Nanobody variants against a DUF2247 family protein

The target is a DUF2247 family protein from Lactobacillaceae.

Target sequence: MNLITLKDLRAKRLTYNWETIYVGMEMAYFTIQAISDYAVEPMEGGINDEFINQLAWGVEDEDSSRILFEIKCHFNLVSEKNNDEYKLENRKLRFVYLPKLNDEVTDDKKLLDEIEKFYDNQGYPEDMNTFIEYMPQDSYTNCKILILRFHEFLNLEGEQLRLI

Starting nanobody, numbered sequentially rather than by an antibody scheme: QVQLVETGGGLVQPGGSLRLSCTASGFTFSKTLMHWVRQAPGKGLEWLSSIGRKGEYTSYADSVKGRFTISRDNAKNTLYLQMNSLQPDDTAVYFCARDEILEVGKVQLYWGQGTQVTVSS

All structures and effects described here are computed predictions, untested by experiment.

The first step makes G52→T in CDR2 of the starting nanobody, where glycine only grazes target L148 and E152. The mutation favorably shifts predicted binding. Threonine rests against both helix residues, probably filling space that glycine leaves empty, although binder Y57 loses target L148 and binder Q108 loses target D138. This variant becomes the template, the best design so far, on which further mutations are made.

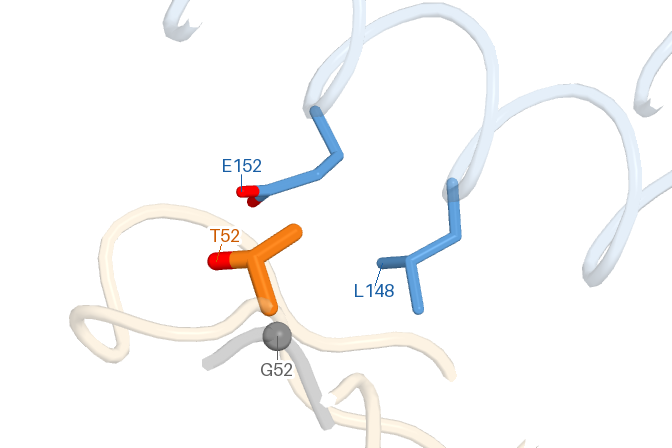
G52→T, with the old residue in gray, the new one in orange and target L148 and E152 in blue. Throughout, dashed lines are the polar contacts of just the one model drawn; only those that persist from model to model count as bonds in the text.

R53→G removes a CDR2 side chain that lies against target E152 and forms a salt bridge with it. As a result, predicted affinity is gained. The backbone hydrogen bond to E152 survives, and binder K31, K54 and S59 now meet target L156, N155 and L148 respectively, while hydrogen bonds to target N155 and D138 disappear. Glycine may let the loop settle along the helix in a way that outweighs the salt bridge. The mutation joins the template.

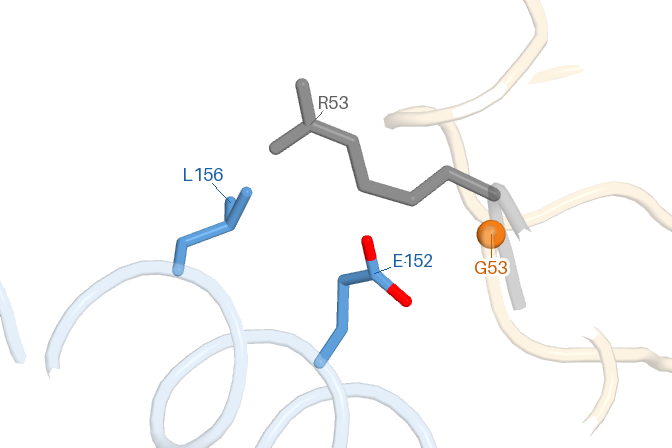
R53→G with target E152 and L156.

D99→W replaces the CDR3 aspartate that pairs with target R149. Versus the template, this variant is predicted to be much the weaker binder. The nanobody docks differently, with the tryptophan against target V40, M43, E44 and W57. Losing the charge pair while adding a bulky ring likely makes the original site unfavorable.

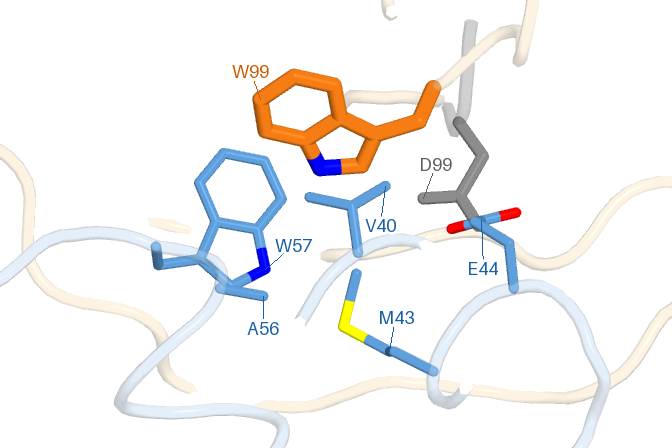
D99→W, with the old binder laid onto the new pose, beside target V40, M43, E44 and W57.

V107→H alters a CDR3 valine that leans on target T130 and R149. Predicted binding is down versus the template. Histidine keeps both partners, but binder L109 loses its backbone hydrogen bond to target Y140, and binder K65 approaches the like-charged target K144. A larger, more polar ring may suit this spot less well than compact valine.

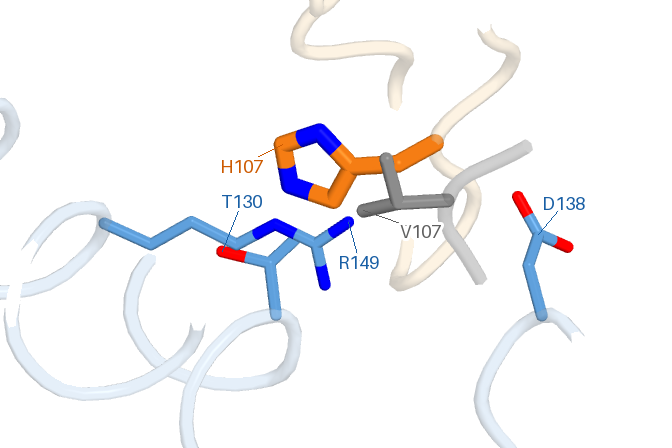
V107→H with target T130, D138 and R149.

L33→I + V107→I changes the CDR1 leucine touching target L148 and R149, along with the same valine by T130 and R149. Placed in the template, the pair unfavorably shifts modelled binding. I107 keeps the valine's partners, while I33 trades L148 for target E152. Binder S59 also leaves L148, and the backbone bond to target Y140 goes. Side-chain shape seems to matter beyond hydrophobicity, though neither mutation can be blamed alone.

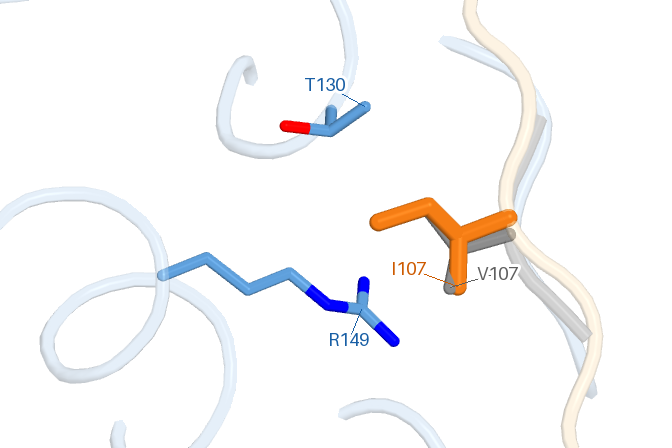
V107→I with target T130 and R149.

Y57→L swaps the CDR2 tyrosine that sits against target H151. Predicted affinity is neither clearly gained nor lost. Leucine keeps H151 and also reaches target L148, suggesting that an aliphatic side chain can stand in for the ring. The template retains tyrosine.

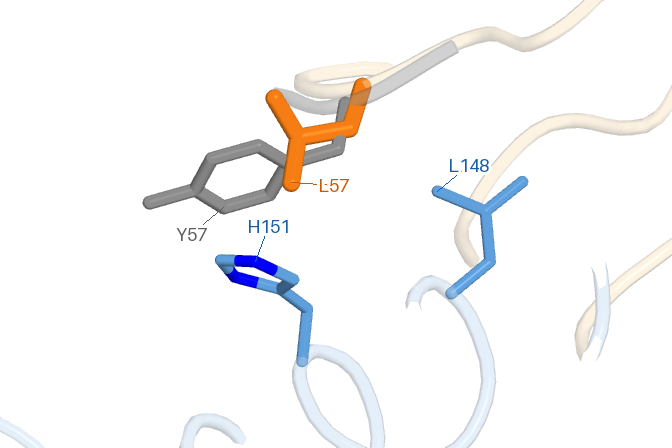
Y57→L with target L148 and H151.

K106→F + L109→F acts on CDR3, where K106 has no lasting target contact and L109 meets target Y140 through packing and a backbone hydrogen bond. Versus the template, this variant is expected to be the stronger binder. F106 lies against target P136 and Q137, and F109 preserves both interactions with Y140. Broader nonpolar coverage of this target loop is a plausible reason, but the contributions cannot be separated. Both mutations are carried forward.

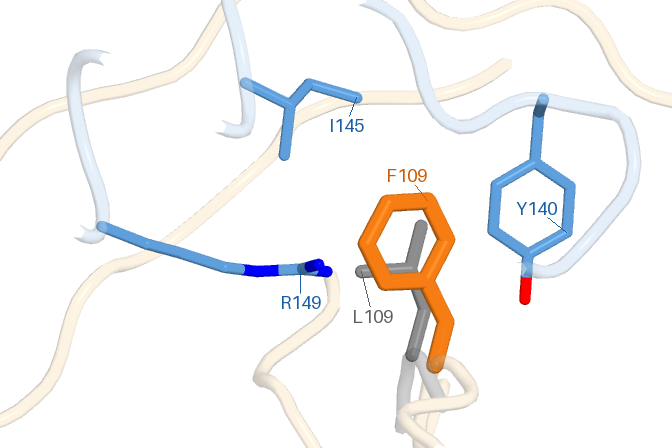
L109→F with target Y140, I145 and R149.

S50→E lengthens and charges a CDR2 residue that only brushes target I145 and L148. Computed binding is sharply down versus the template. No reliable docking arrangement emerges, so new contacts cannot be assigned. Glutamate is probably too large for this spot, and its charge costly to bury beside nonpolar residues.

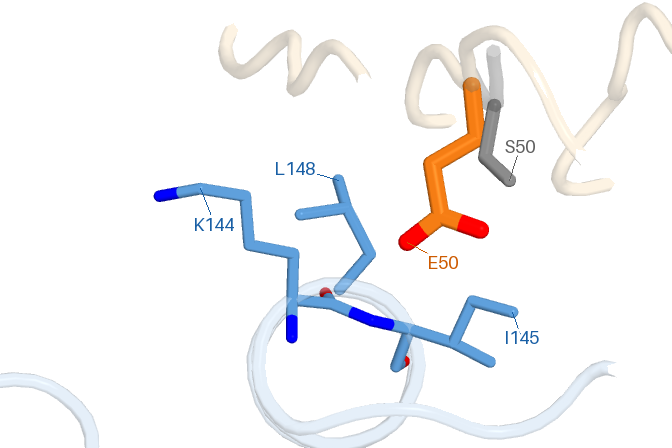
S50→E with target K144, I145 and L148.

S50→F gives the same position, at the edge of target I145 and L148, an aromatic ring. In the template, it shifts predicted binding very unfavorably. Again the nanobody cannot be placed with confidence. Since a hydrophobic replacement also fares badly, limited room is a likelier explanation than charge alone.

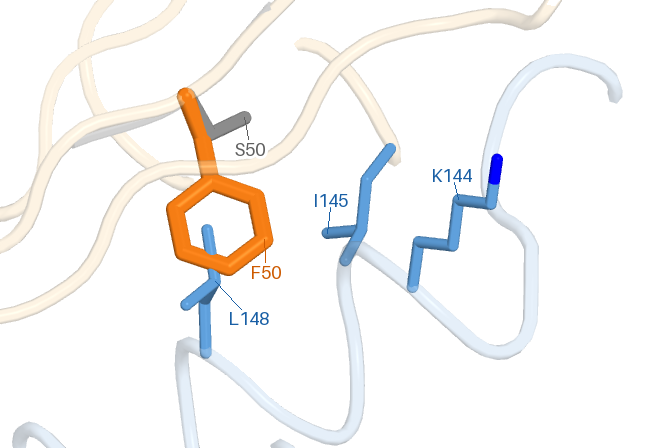
S50→F, laid onto the earlier design's pose, with target K144, I145 and L148.

G105→N + V107→W changes a CDR3 glycine that skims target N129, M135 and P136, and the valine on target T130 and R149. As a result, modelled affinity is lost. N105 stays just within reach of N129, while W107 spreads over N129, T130, M135 and P136 and gives up R149. Binder F106 loses P136, so the tryptophan may be crowding its neighbor, though replacing the flexible glycine could also contribute.

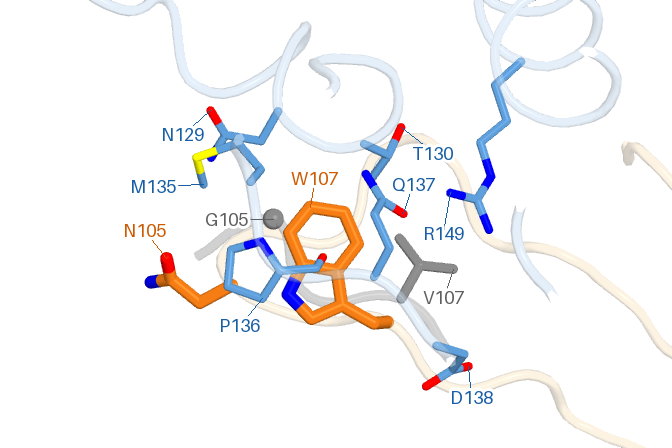
G105→N + V107→W with target N129, T130, M135, P136 and R149.

K31→R exchanges the CDR1 lysine resting on target L156. Versus the template, this variant is predicted to be about an equally good binder. Arginine keeps L156 and adds a salt bridge to target E159, which may be worth little because binder K54 already pairs with that glutamate. The template keeps K31.

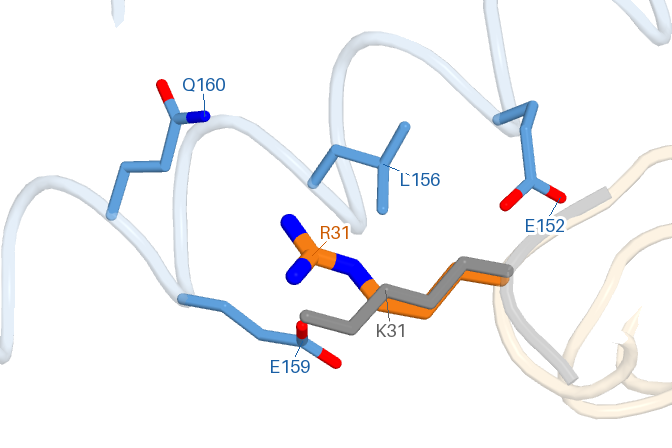
K31→R with target E152, L156, E159 and Q160.

S50→D puts a short acid in place of the binder serine lightly touching target I145 and L148. Predicted binding is far down versus the template. No dependable pose is found. Together with glutamate and phenylalanine, this suggests that the position needs something small and uncharged.

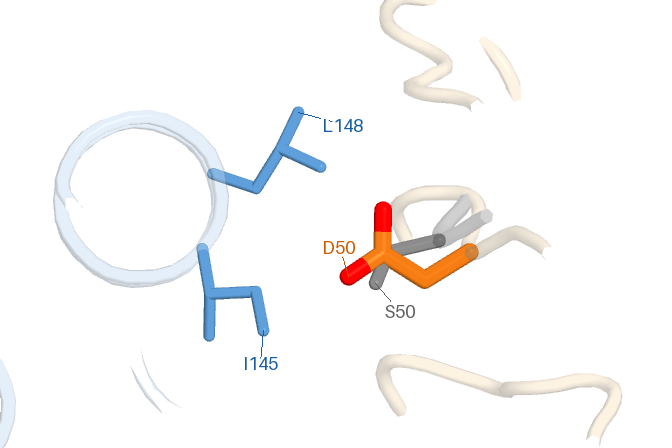
S50→D with target I145 and L148.

I51→W enlarges a CDR2 residue in marginal contact with target L148. Placed in the template, it unfavorably shifts computed binding. The tryptophan finds no stable target partner. Binder W47 loses target N142, while binder L33 and K31 gain target E152 and E159 respectively. These mixed changes do not readily explain the decline.

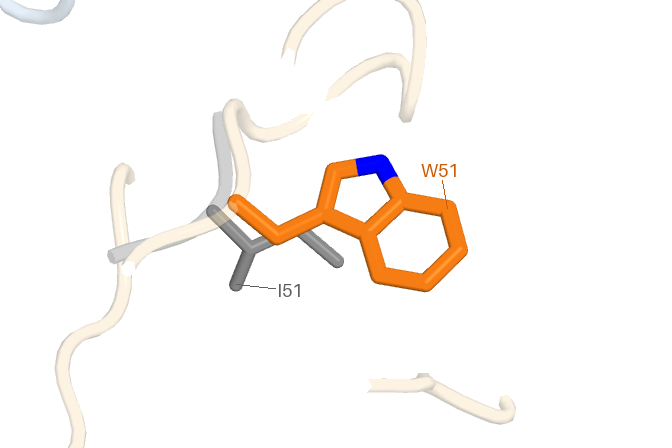
I51→W, with no target residue close enough to be drawn.

F109→N replaces the CDR3 ring that lies against target Y140, to which its backbone also hydrogen bonds. Predicted affinity is lost as a result. Asparagine still touches Y140 and forms a hydrogen bond with it, but the backbone bond is gone. A small amide likely offers the tyrosine a poorer surface than a large hydrophobic side chain does.

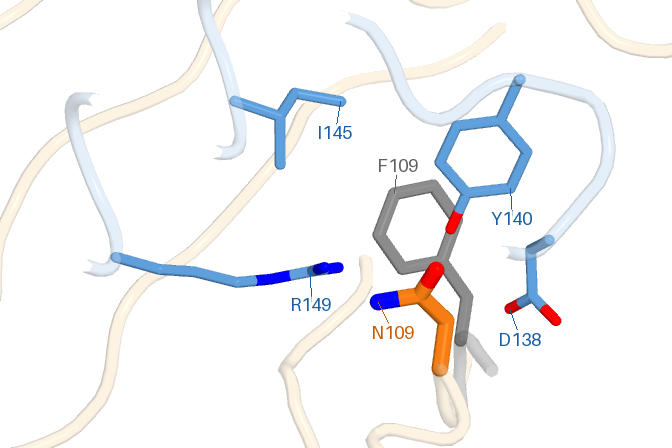
F109→N with target D138, Y140, I145 and R149.

S59→P changes the CDR2 serine that contacts target L148. Versus the template, this variant is expected to be a far weaker binder. Proline touches both target K144 and L148, and binder T52 also meets L148, so the contacts do not account for the drop. Proline's rigid ring and missing backbone NH may disturb the binder's own strand.

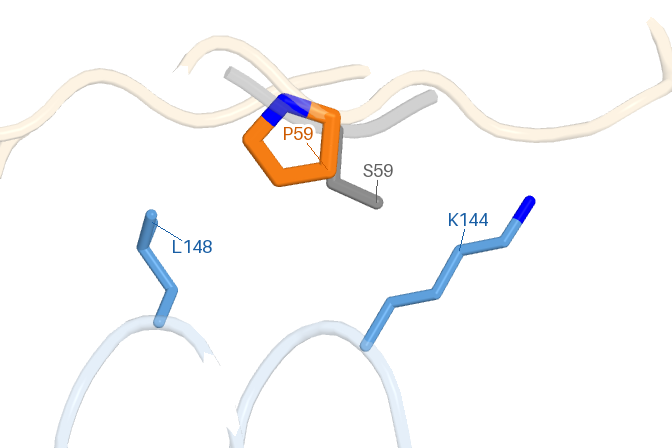
S59→P with target K144 and L148.

K54→N removes a CDR2 lysine that lies along target N155 and pairs with target E159. Modelled binding is roughly flat versus the template. Asparagine hydrogen bonds to N155, and binder K31 takes over the salt bridge to E159, which probably compensates. The template keeps K54.

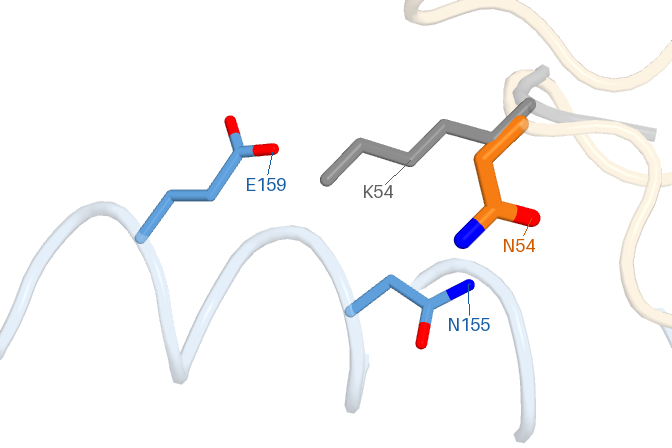
K54→N with target N155 and E159.

L33→D puts an acid where the CDR1 leucine meets target L148 and R149. In the template, it shifts predicted binding very unfavorably. The complex has no trustworthy pose. Although R149 is positively charged, this position apparently needs nonpolar bulk, and nearby target E152 may repel the aspartate.

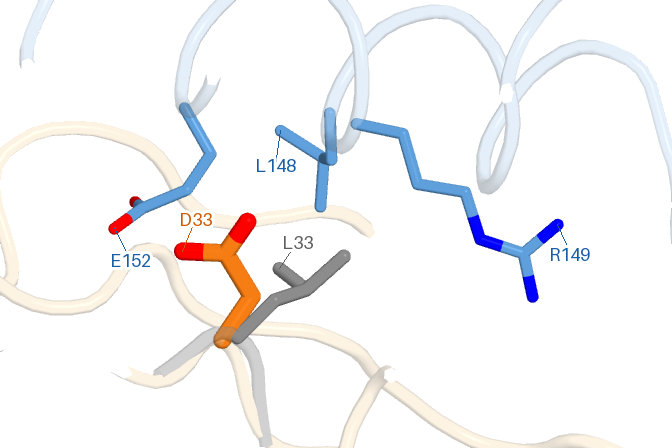
L33→D, laid onto the earlier design's pose, with target L148, R149 and E152.

The best design overall carries G52→T + R53→G + K106→F + L109→F. It is predicted to bind far better than the start, with moderate confidence in the modelled interface.

Final sequence: QVQLVETGGGLVQPGGSLRLSCTASGFTFSKTLMHWVRQAPGKGLEWLSSITGKGEYTSYADSVKGRFTISRDNAKNTLYLQMNSLQPDDTAVYFCARDEILEVGFVQFYWGQGTQVTVSS

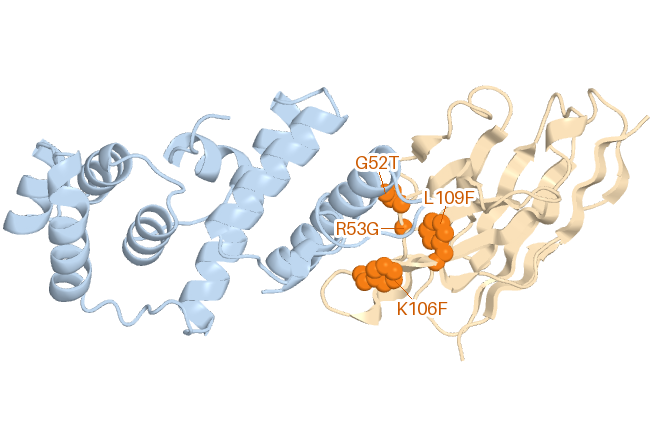
The final complex, with the target in pale blue, the binder in pale orange and side chains that differ from the start as orange spheres.

Along the target's helical face, the predictions favor leucine at binder 33 against target L148 and R149, aspartate at 99 to pair with R149, and compact valine at 107 between R149 and target T130. CDR2 does best with small residues: serine at 50 and 59, threonine at 52 and glycine at 53. On the target loop from P136 to Y140, they favor hydrophobic cover, best supplied here by binder F106 and F109 together, with the backbone bond to Y140 intact. Framework residues, never varied, complete the modelled interface: L45 meets target Y140, W47 meets target N142, K144 and I145, and Y60 and D62 make polar contacts with K144.

The predictions tolerate arginine at binder 31, asparagine at 54 and leucine at 57. They argue against bulk or negative charge at 50, an acid at 33, tryptophan at 51 or 99, proline at 59, histidine at 107 and a small polar residue at 109.